# Fitting a nanobody to an HPr domain

Our target is an HPr domain-containing protein from Enterovibrio, and what we have may be just one domain of it.

The target's sequence: MEEHVKAKVWLTGGFDLHVRPAARLARLMQGYDARVELAETVDGPWVCATRQAALVRLKLRSDYPVYIRASGQDKIAAMSVIVDCLEGVDCQQRENR

The starting nanobody: QVQLVESVGGLVQPGDSLRLSCAASGPTSSIYITAWFRQVPGKEREFVSHISRRGTTVYADSVEGRFTISRDSAKRTVYLQMNTLAPEDTAAYYCAAYIRRGSLRTLRGSSISWGQGTLVTVSS

Predicted structure:
Amino acid sequence: MEEHVKAKVWLTGGFDLHVRPAARLARLMQGYDARVELAETVDGPWVCATRQAALVRLKLRSDYPVYIRASGQDKIAAMSVIVDCLEGVDCQQRENR
Amino acid sequence: QVQLVESVGGLVQPGDSLRLSCAASGPTSSIYITAWFRQVPGKEREFVSHISRRGTTVYADSVEGRFTISRDSAKRTVYLQMNTLAPEDTAAYYCAAYIRRGSLRTLRGSSISWGQGTLVTVSS
């Protein structure tokens, strides 16, 4: 049984989920016991947030919403973190040199 | 450090509405998510809703369409508007603040501050 929590996040200007931010997001999401997925439409196709290459191919753009769903034991914590990350530049705080 | 005070709940009839508030004090700039949870005695605490710094909202399926979370940043207060209440909504409602303590890379990068809870009873 998969119970989901869902969010719709409006990406602001200047947002760009390119290789480095996508890798940081994927690594961050791997730390949660949750399946977090993103899509460009409410109906998918859904991309797993732990897959860097898939995130980059999604080509999220400002002025369009991104749809998020999460399931699993850590779904609330994972959702709170990914929403915060997508709303700002906060993904940079997790980058190692 | 962050302290949360919920409004008084209440006893209502099915179909009624009730609005809860959660006022935050202390170093509130560190809050990145404010949430509502609820707990029926003898059961585990259940997520109800949360709101981000920029106003993105998330709802549990059981309350979506009936409950609305909102925030007044000037008053450091988050609200839960509960419409079309039913007996299954009877619970203790808790406000929670997710506190950023640096990087969110690990669970140690955040903590949760809880309010004391407030009882909402919907008669059957």

The site combines a target helix carrying Ile76, Met79, Ser80, Val83, Asp84 and Glu87 with a strand carrying Val5 and Ala7, so we have greasy side chains beside acidic ones. I number both chains sequentially, without an antibody scheme, and every change is in the binder. All the structures and binding effects you will hear about come from computation rather than experiment.

## Around target Ser80

We begin with Tyr32His in CDR1, where the tyrosine rests against target Ser80 and Asp84. The model suggests that this leaves affinity lower than before. No reliable pose emerges, and perhaps the smaller ring covers the helix less well.

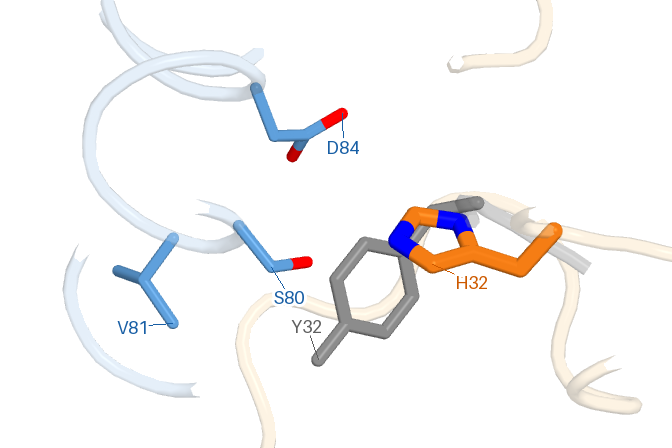
Tyr32His beside target Ser80, Val81 and Asp84, with the old side chain gray, the new one orange and target residues blue. The close-ups each come from a single predicted structure, whose polar contacts are dashed; the text goes by what most predictions agree on, which may be fewer bonds.

Now take Tyr98Phe in CDR3, whose tyrosine also lies against target Ser80. With this change introduced, predicted affinity rises, and we have a new lead. Phenylalanine keeps that contact and adds target Ile76, plausibly because a ring without a hydroxyl suits a greasy neighbor.

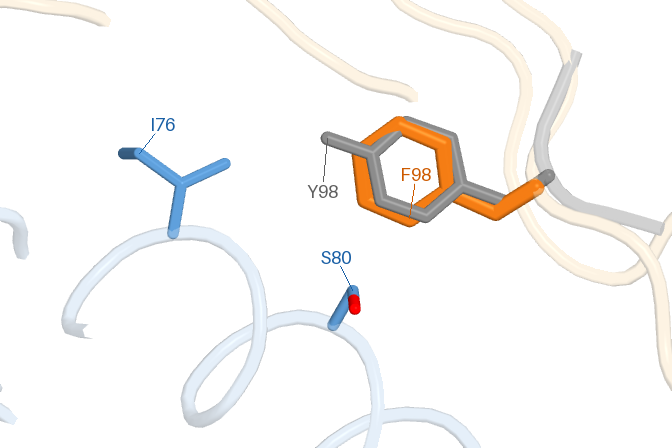
Tyr98Phe with target Ile76 and Ser80.

## Along the helix and its neighboring strand

The next design pairs Val58Gly in CDR2 with Arg108Tyr in CDR3. The valine touches target Val5 and Met79, and the arginine forms a salt bridge with target Asp74. Honestly, this mutant looks like a big step backward in predicted affinity. It cannot be placed with confidence, and losing either the hydrophobic packing or the charge pair could be responsible.

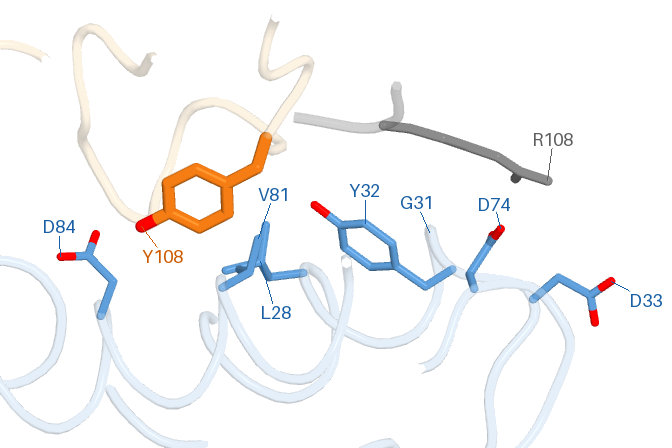
Arg108Tyr laid onto the earlier pose, near target Gly31, Tyr32 and Asp74.

Then we combine Tyr32Asn with Phe98Tyr, replacing one ring on target Ser80 and Asp84 and another on Ile76 and Ser80. This variant's affinity is estimated to be far lower than that of the current lead. Its pose is uncertain. Since the starting design accommodates Tyr98, I suspect the missing ring at 32, although undoing the phenylalanine probably costs something too.

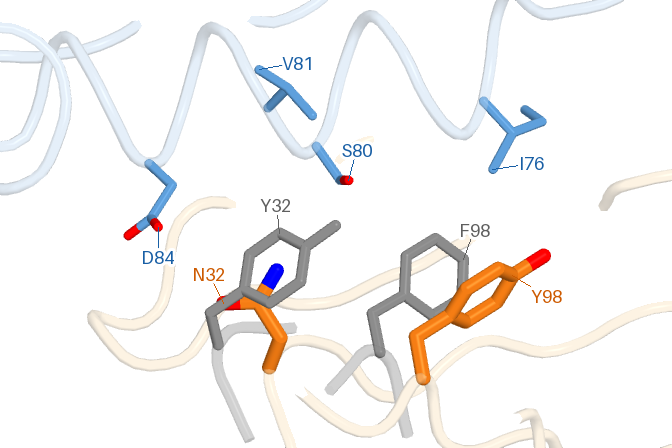
Tyr32Asn and Phe98Tyr with target Ile76, Ser80 and Asp84.

In CDR2 we try Arg54Lys with Thr56Tyr. The arginine lies on target Glu87 and hydrogen-bonds to its backbone, while the threonine bonds to Glu87 and touches Val83. It would seem from the prediction that the pair leaves affinity much lower. The model settles on no convincing arrangement. Tyrosine may be too bulky for the threonine's niche, but we cannot separate the two changes.

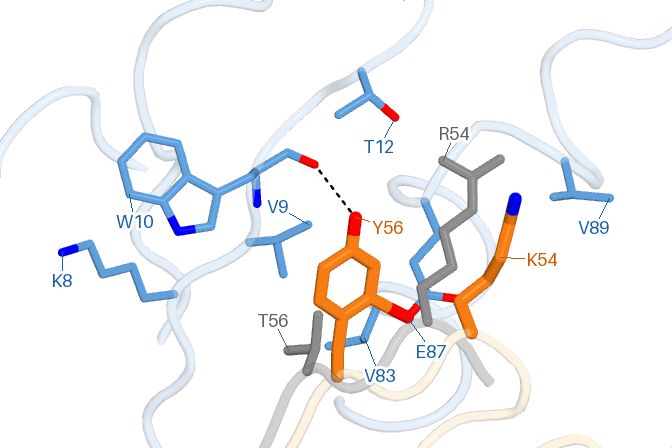
Thr56Tyr and Arg54Lys near target Val83, Glu87 and Val89.

Next come Ile33Arg in CDR1 and Arg105Ser in CDR3. The isoleucine leans on target Ser80, and the arginine has no lasting contact. The model suggests that these changes leave affinity lower than before.

Arg33 gains a hydrogen bond to target Ser80 and a salt bridge to Asp84, while Ser105 grazes Gln92 and Gln93. But the pose shifts, binder Tyr32 and His50 lose their packing on the helix, and binder Glu46 approaches the like-charged target Glu3. Those costs may outweigh the gains, which also include new contacts with the strand.

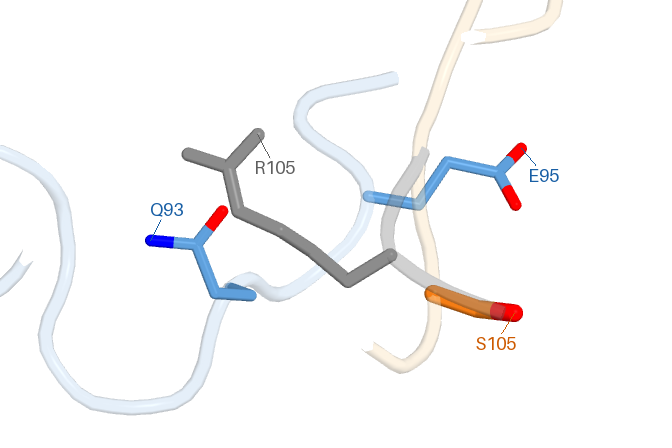
Arg105Ser near target Gln93 and Glu95, with the old binder laid onto the new pose.

Consider Tyr32Asp with Leu107Lys. The tyrosine covers target Ser80 and Asp84, whereas the CDR3 leucine has no steady partner in the current lead. With both introduced, computed affinity falls sharply. There is no trustworthy pose to inspect, but trading a ring for a negative charge beside target Asp84 is a likely liability.

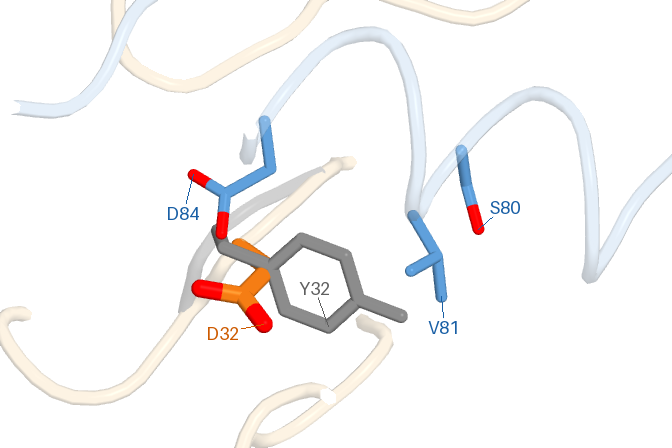
Tyr32Asp laid onto the earlier pose, beside target Ser80, Val81 and Asp84.

Now we pair Ile33Val, at the contact with target Ser80, and Ser110Pro, at a CDR3 position without a regular contact. Honestly, this mutant looks like an improvement in the model, and both changes go forward. Valine still touches target Ser80, and proline just brushes Ala77. The contacts explain little; proline might stiffen the loop, but neither change is tested alone.

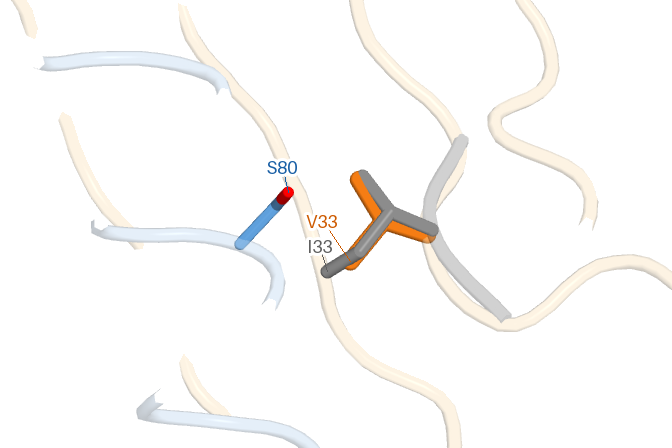
Ile33Val against target Ser80.

From there we make Val33Asn and Val58Ile. The first valine meets target Ser80, and the second meets Val5, Ala7 and Met79. This variant's affinity is estimated to be far below the current lead's.

Asn33 adds a hydrogen bond to the backbone of target Ser80, but Ile58 no longer reaches Val5. The binder shifts, its Tyr32 and His50 lose interactions with Ser80, and its Asp61 nears the like-charged target Glu3. One new bond apparently cannot pay for the disturbed fit.

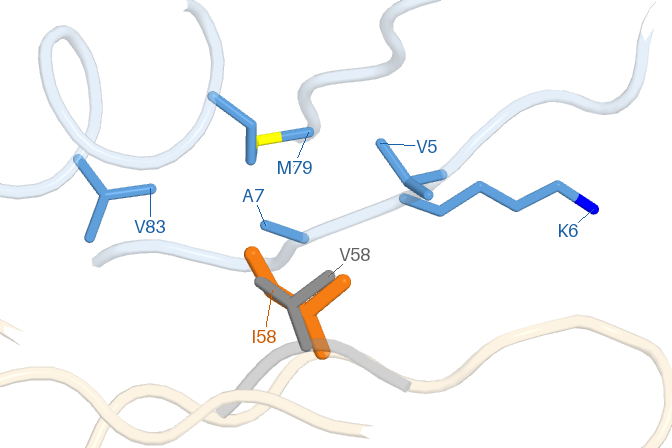
Val58Ile with target Val5, Ala7 and Met79.

## The acidic residues and their surroundings

Turn to Arg100Ile and Arg108Asn in CDR3. Arg100 pairs with target Asp84, while Arg108 pairs with Asp74 and makes a backbone hydrogen bond with the target's own Tyr32. It would seem that these changes leave predicted affinity much lower. Neither replacement holds a contact, so the likely cost is giving up both salt bridges with nothing in return.

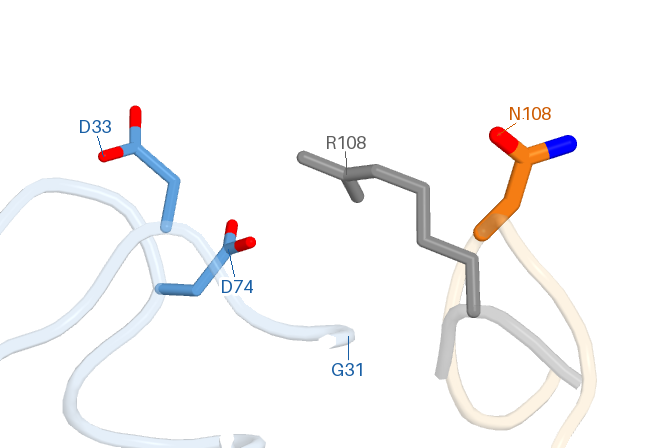
Arg108Asn near target Gly31, Asp33 and Asp74.

Another design joins His50Asn in CDR2, where histidine sits against target Ser80, to Arg108Met, at that same link to target Asp74 and Tyr32. The model suggests that affinity ends up far lower than before.

Asn50 hydrogen-bonds to target Ser80, but binder Tyr32 loses its own bond there, and binder Val58 slips off target Met79. Met108 finds no stable partner. Every design replacing Arg108 has fared poorly, which hints that its charge matters in this pose, though each carries a second change.

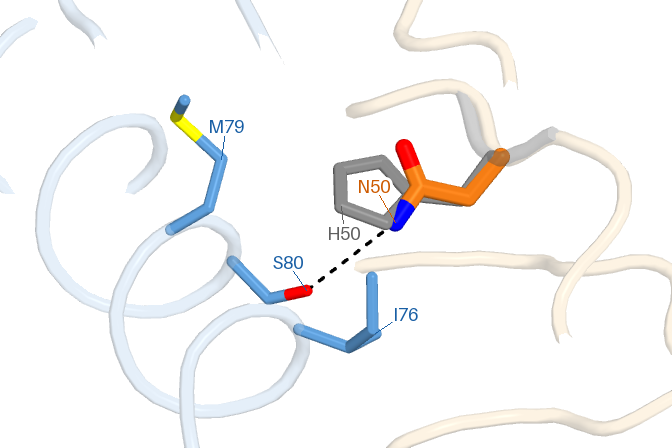
His50Asn with target Ile76, Met79 and Ser80.

We return to CDR2 with Arg54Tyr and Thr56Ile. Both original residues hydrogen-bond to target Glu87, with the arginine also touching Thr12 and the threonine Val83. With this pair introduced, modelled affinity falls steeply. No dependable pose appears. Isoleucine branches like threonine but lacks its hydroxyl, so lost bonding to Glu87 is a reasonable suspect.

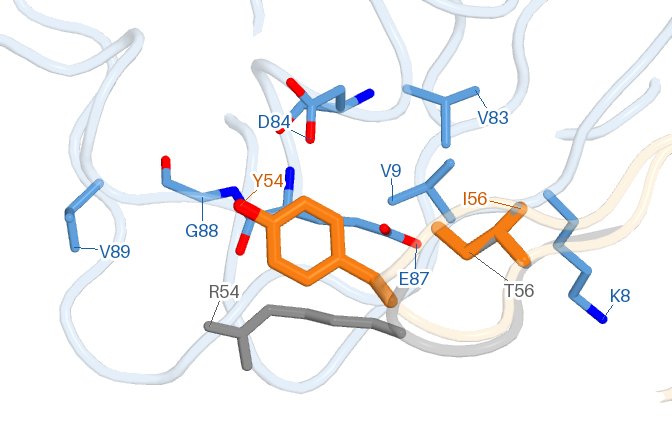
Thr56Ile and Arg54Tyr laid onto the earlier pose, near target Val83, Glu87 and Val89.

What about Ser52Lys with Thr56Lys? These CDR2 residues both offer hydroxyls to target Glu87, and the threonine also touches Val83. Honestly, the mutant looks like a step backward in computed affinity. The binder adopts a different pose, with both lysines forming salt bridges to target Asp84. That attraction may not make up for leaving Glu87.

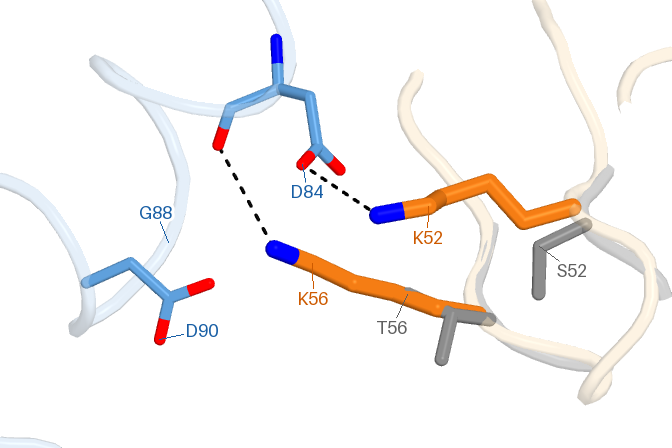
Thr56Lys and Ser52Lys near target Asp84, Gly88 and Asp90, with the old binder laid onto the new pose.

Now take Ser52Lys alone, replacing just the serine that bonds to target Glu87. Its affinity is estimated to be far lower than that of the current lead. The model cannot place it reliably. Perhaps the long, positive side chain is hard to accommodate while binder Arg100 already claims target Asp84.

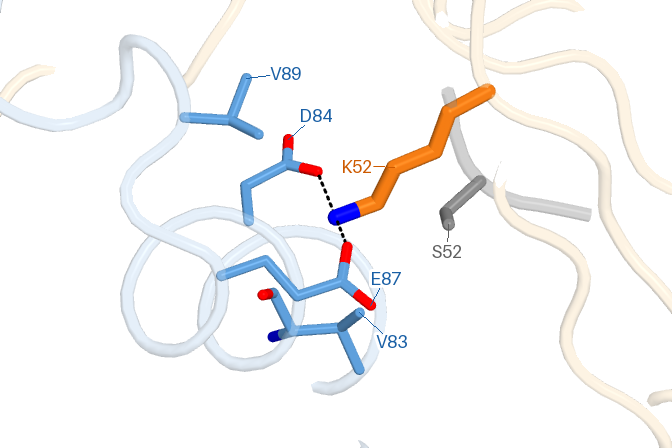
Ser52Lys near target Val83, Asp84 and Glu87.

Then we combine Ser52Lys with Arg100Asp, altering both the hydrogen bond to target Glu87 and the salt bridge to Asp84. It would seem that together they leave predicted affinity higher, and this becomes the current lead.

The pose shifts. Lys52 now pairs with target Asp84, hydrogen-bonds to Ser80 and its backbone, and lies along Val83, while Asp100 has no persistent contact. Binder Tyr32 gains a bond to Asp84, and binder Arg54 moves from target Glu87 to Val89. The gain comes despite binder Val33 and His50 leaving Ser80 and binder Glu46 nearing target Glu3.

Compared with the lysine alone, Arg100Asp reverses the outcome. My inference is that it removes a competing positive charge, letting Lys52 take over at Asp84.

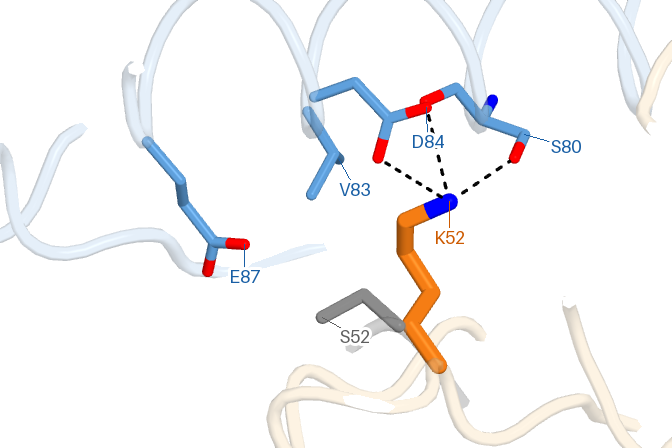
Ser52Lys with target Ser80, Val83, Asp84 and Glu87.

## The rim of the site

On that background we try Ser30Arg and Arg54Gly. The CDR1 serine makes no consistent contact, and the arginine rests on target Val89. The model suggests that affinity stays about where it was, so we keep the current lead. Neither new residue engages the target, and the Val89 contact appears dispensable in this pose.

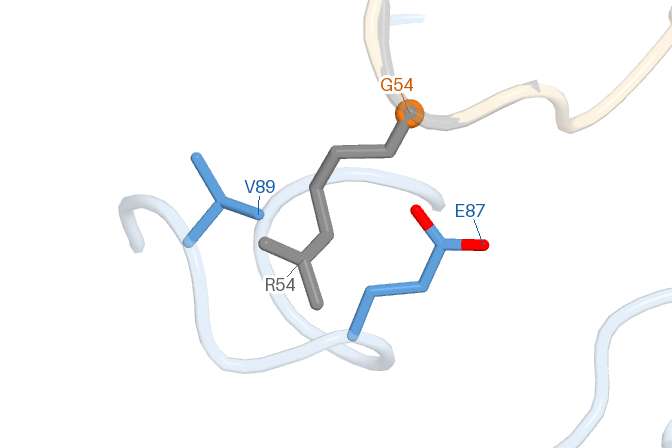
Arg54Gly near target Glu87 and Val89.

In CDR3 we make Gly102Thr and Leu107Arg. The glycine only skims target Asn96, and the leucine has no settled partner. With these introduced, predicted affinity holds roughly steady, and the current lead stays. Arg107 reaches target Ile76 while Thr102 holds no contact, probably too peripheral an exchange to matter.

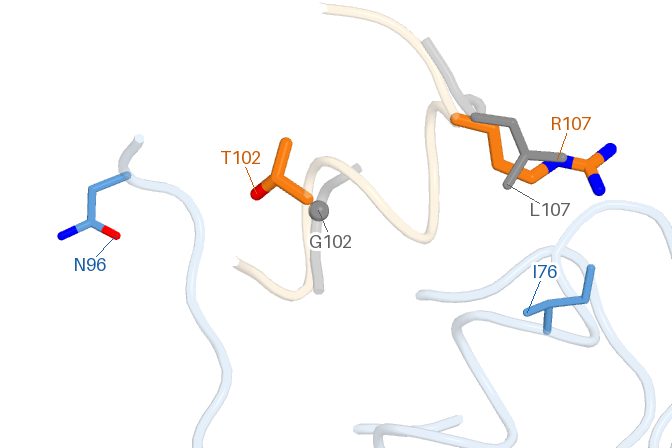
Gly102Thr and Leu107Arg with target Ile76 and Asn96.

## The whole interface

Our best design carries Ile33Val, Ser52Lys, Tyr98Phe, Arg100Asp and Ser110Pro. It is predicted to bind far better than the starting nanobody, with a confidently modelled interface.

Its sequence: QVQLVESVGGLVQPGDSLRLSCAASGPTSSIYVTAWFRQVPGKEREFVSHIKRRGTTVYADSVEGRFTISRDSAKRTVYLQMNTLAPEDTAAYYCAAFIDRGSLRTLRGPSISWGQGTLVTVSS

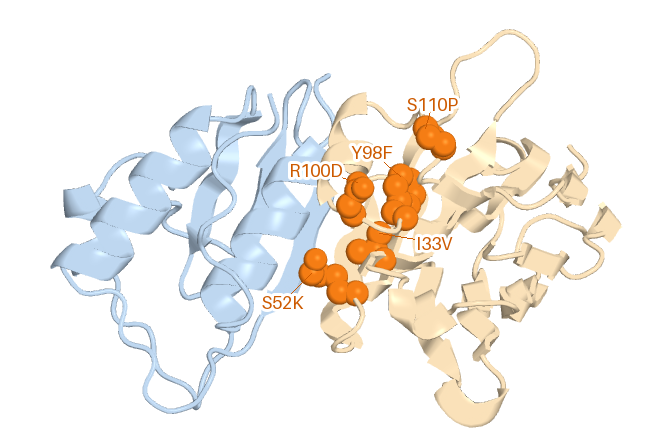
The final complex, with the target pale blue, the binder pale orange and side chains that differ from the start as orange spheres.

So what does this target want? On the helix, the predictions favor a tyrosine at binder position 32, packing and hydrogen-bonding at target Ser80 and Asp84. They favor a small hydroxyl-bearing residue, Thr56, between target Val83 and Glu87. They also favor lysine at 52, provided aspartate replaces arginine at 100.

The greasy patch suits hydrophobic partners: binder Val58 on target Val5 and Met79, and binder Phe37, Phe47 and Leu104 around target Ile76. Phenylalanine is preferred to tyrosine at 98, although it makes no steady contact in the final pose.

Around this core, binder Arg101 pairs with target Asp84 and Asp90, and binder Arg105 now serves target Asp74. Binder Tyr59, Asp61 and Ser62 hold the stretch from target Glu3 to Lys6, partly through backbone hydrogen bonds.

The predictions argue against shrinking Tyr32, enlarging Thr56, changing the size of Val58, or dropping salt bridges without a replacement, though most of that evidence comes from paired changes. They also discourage simply adding positive charge near an acidic surface. Here a new charge is favored when its neighbors leave it room and the key contacts survive.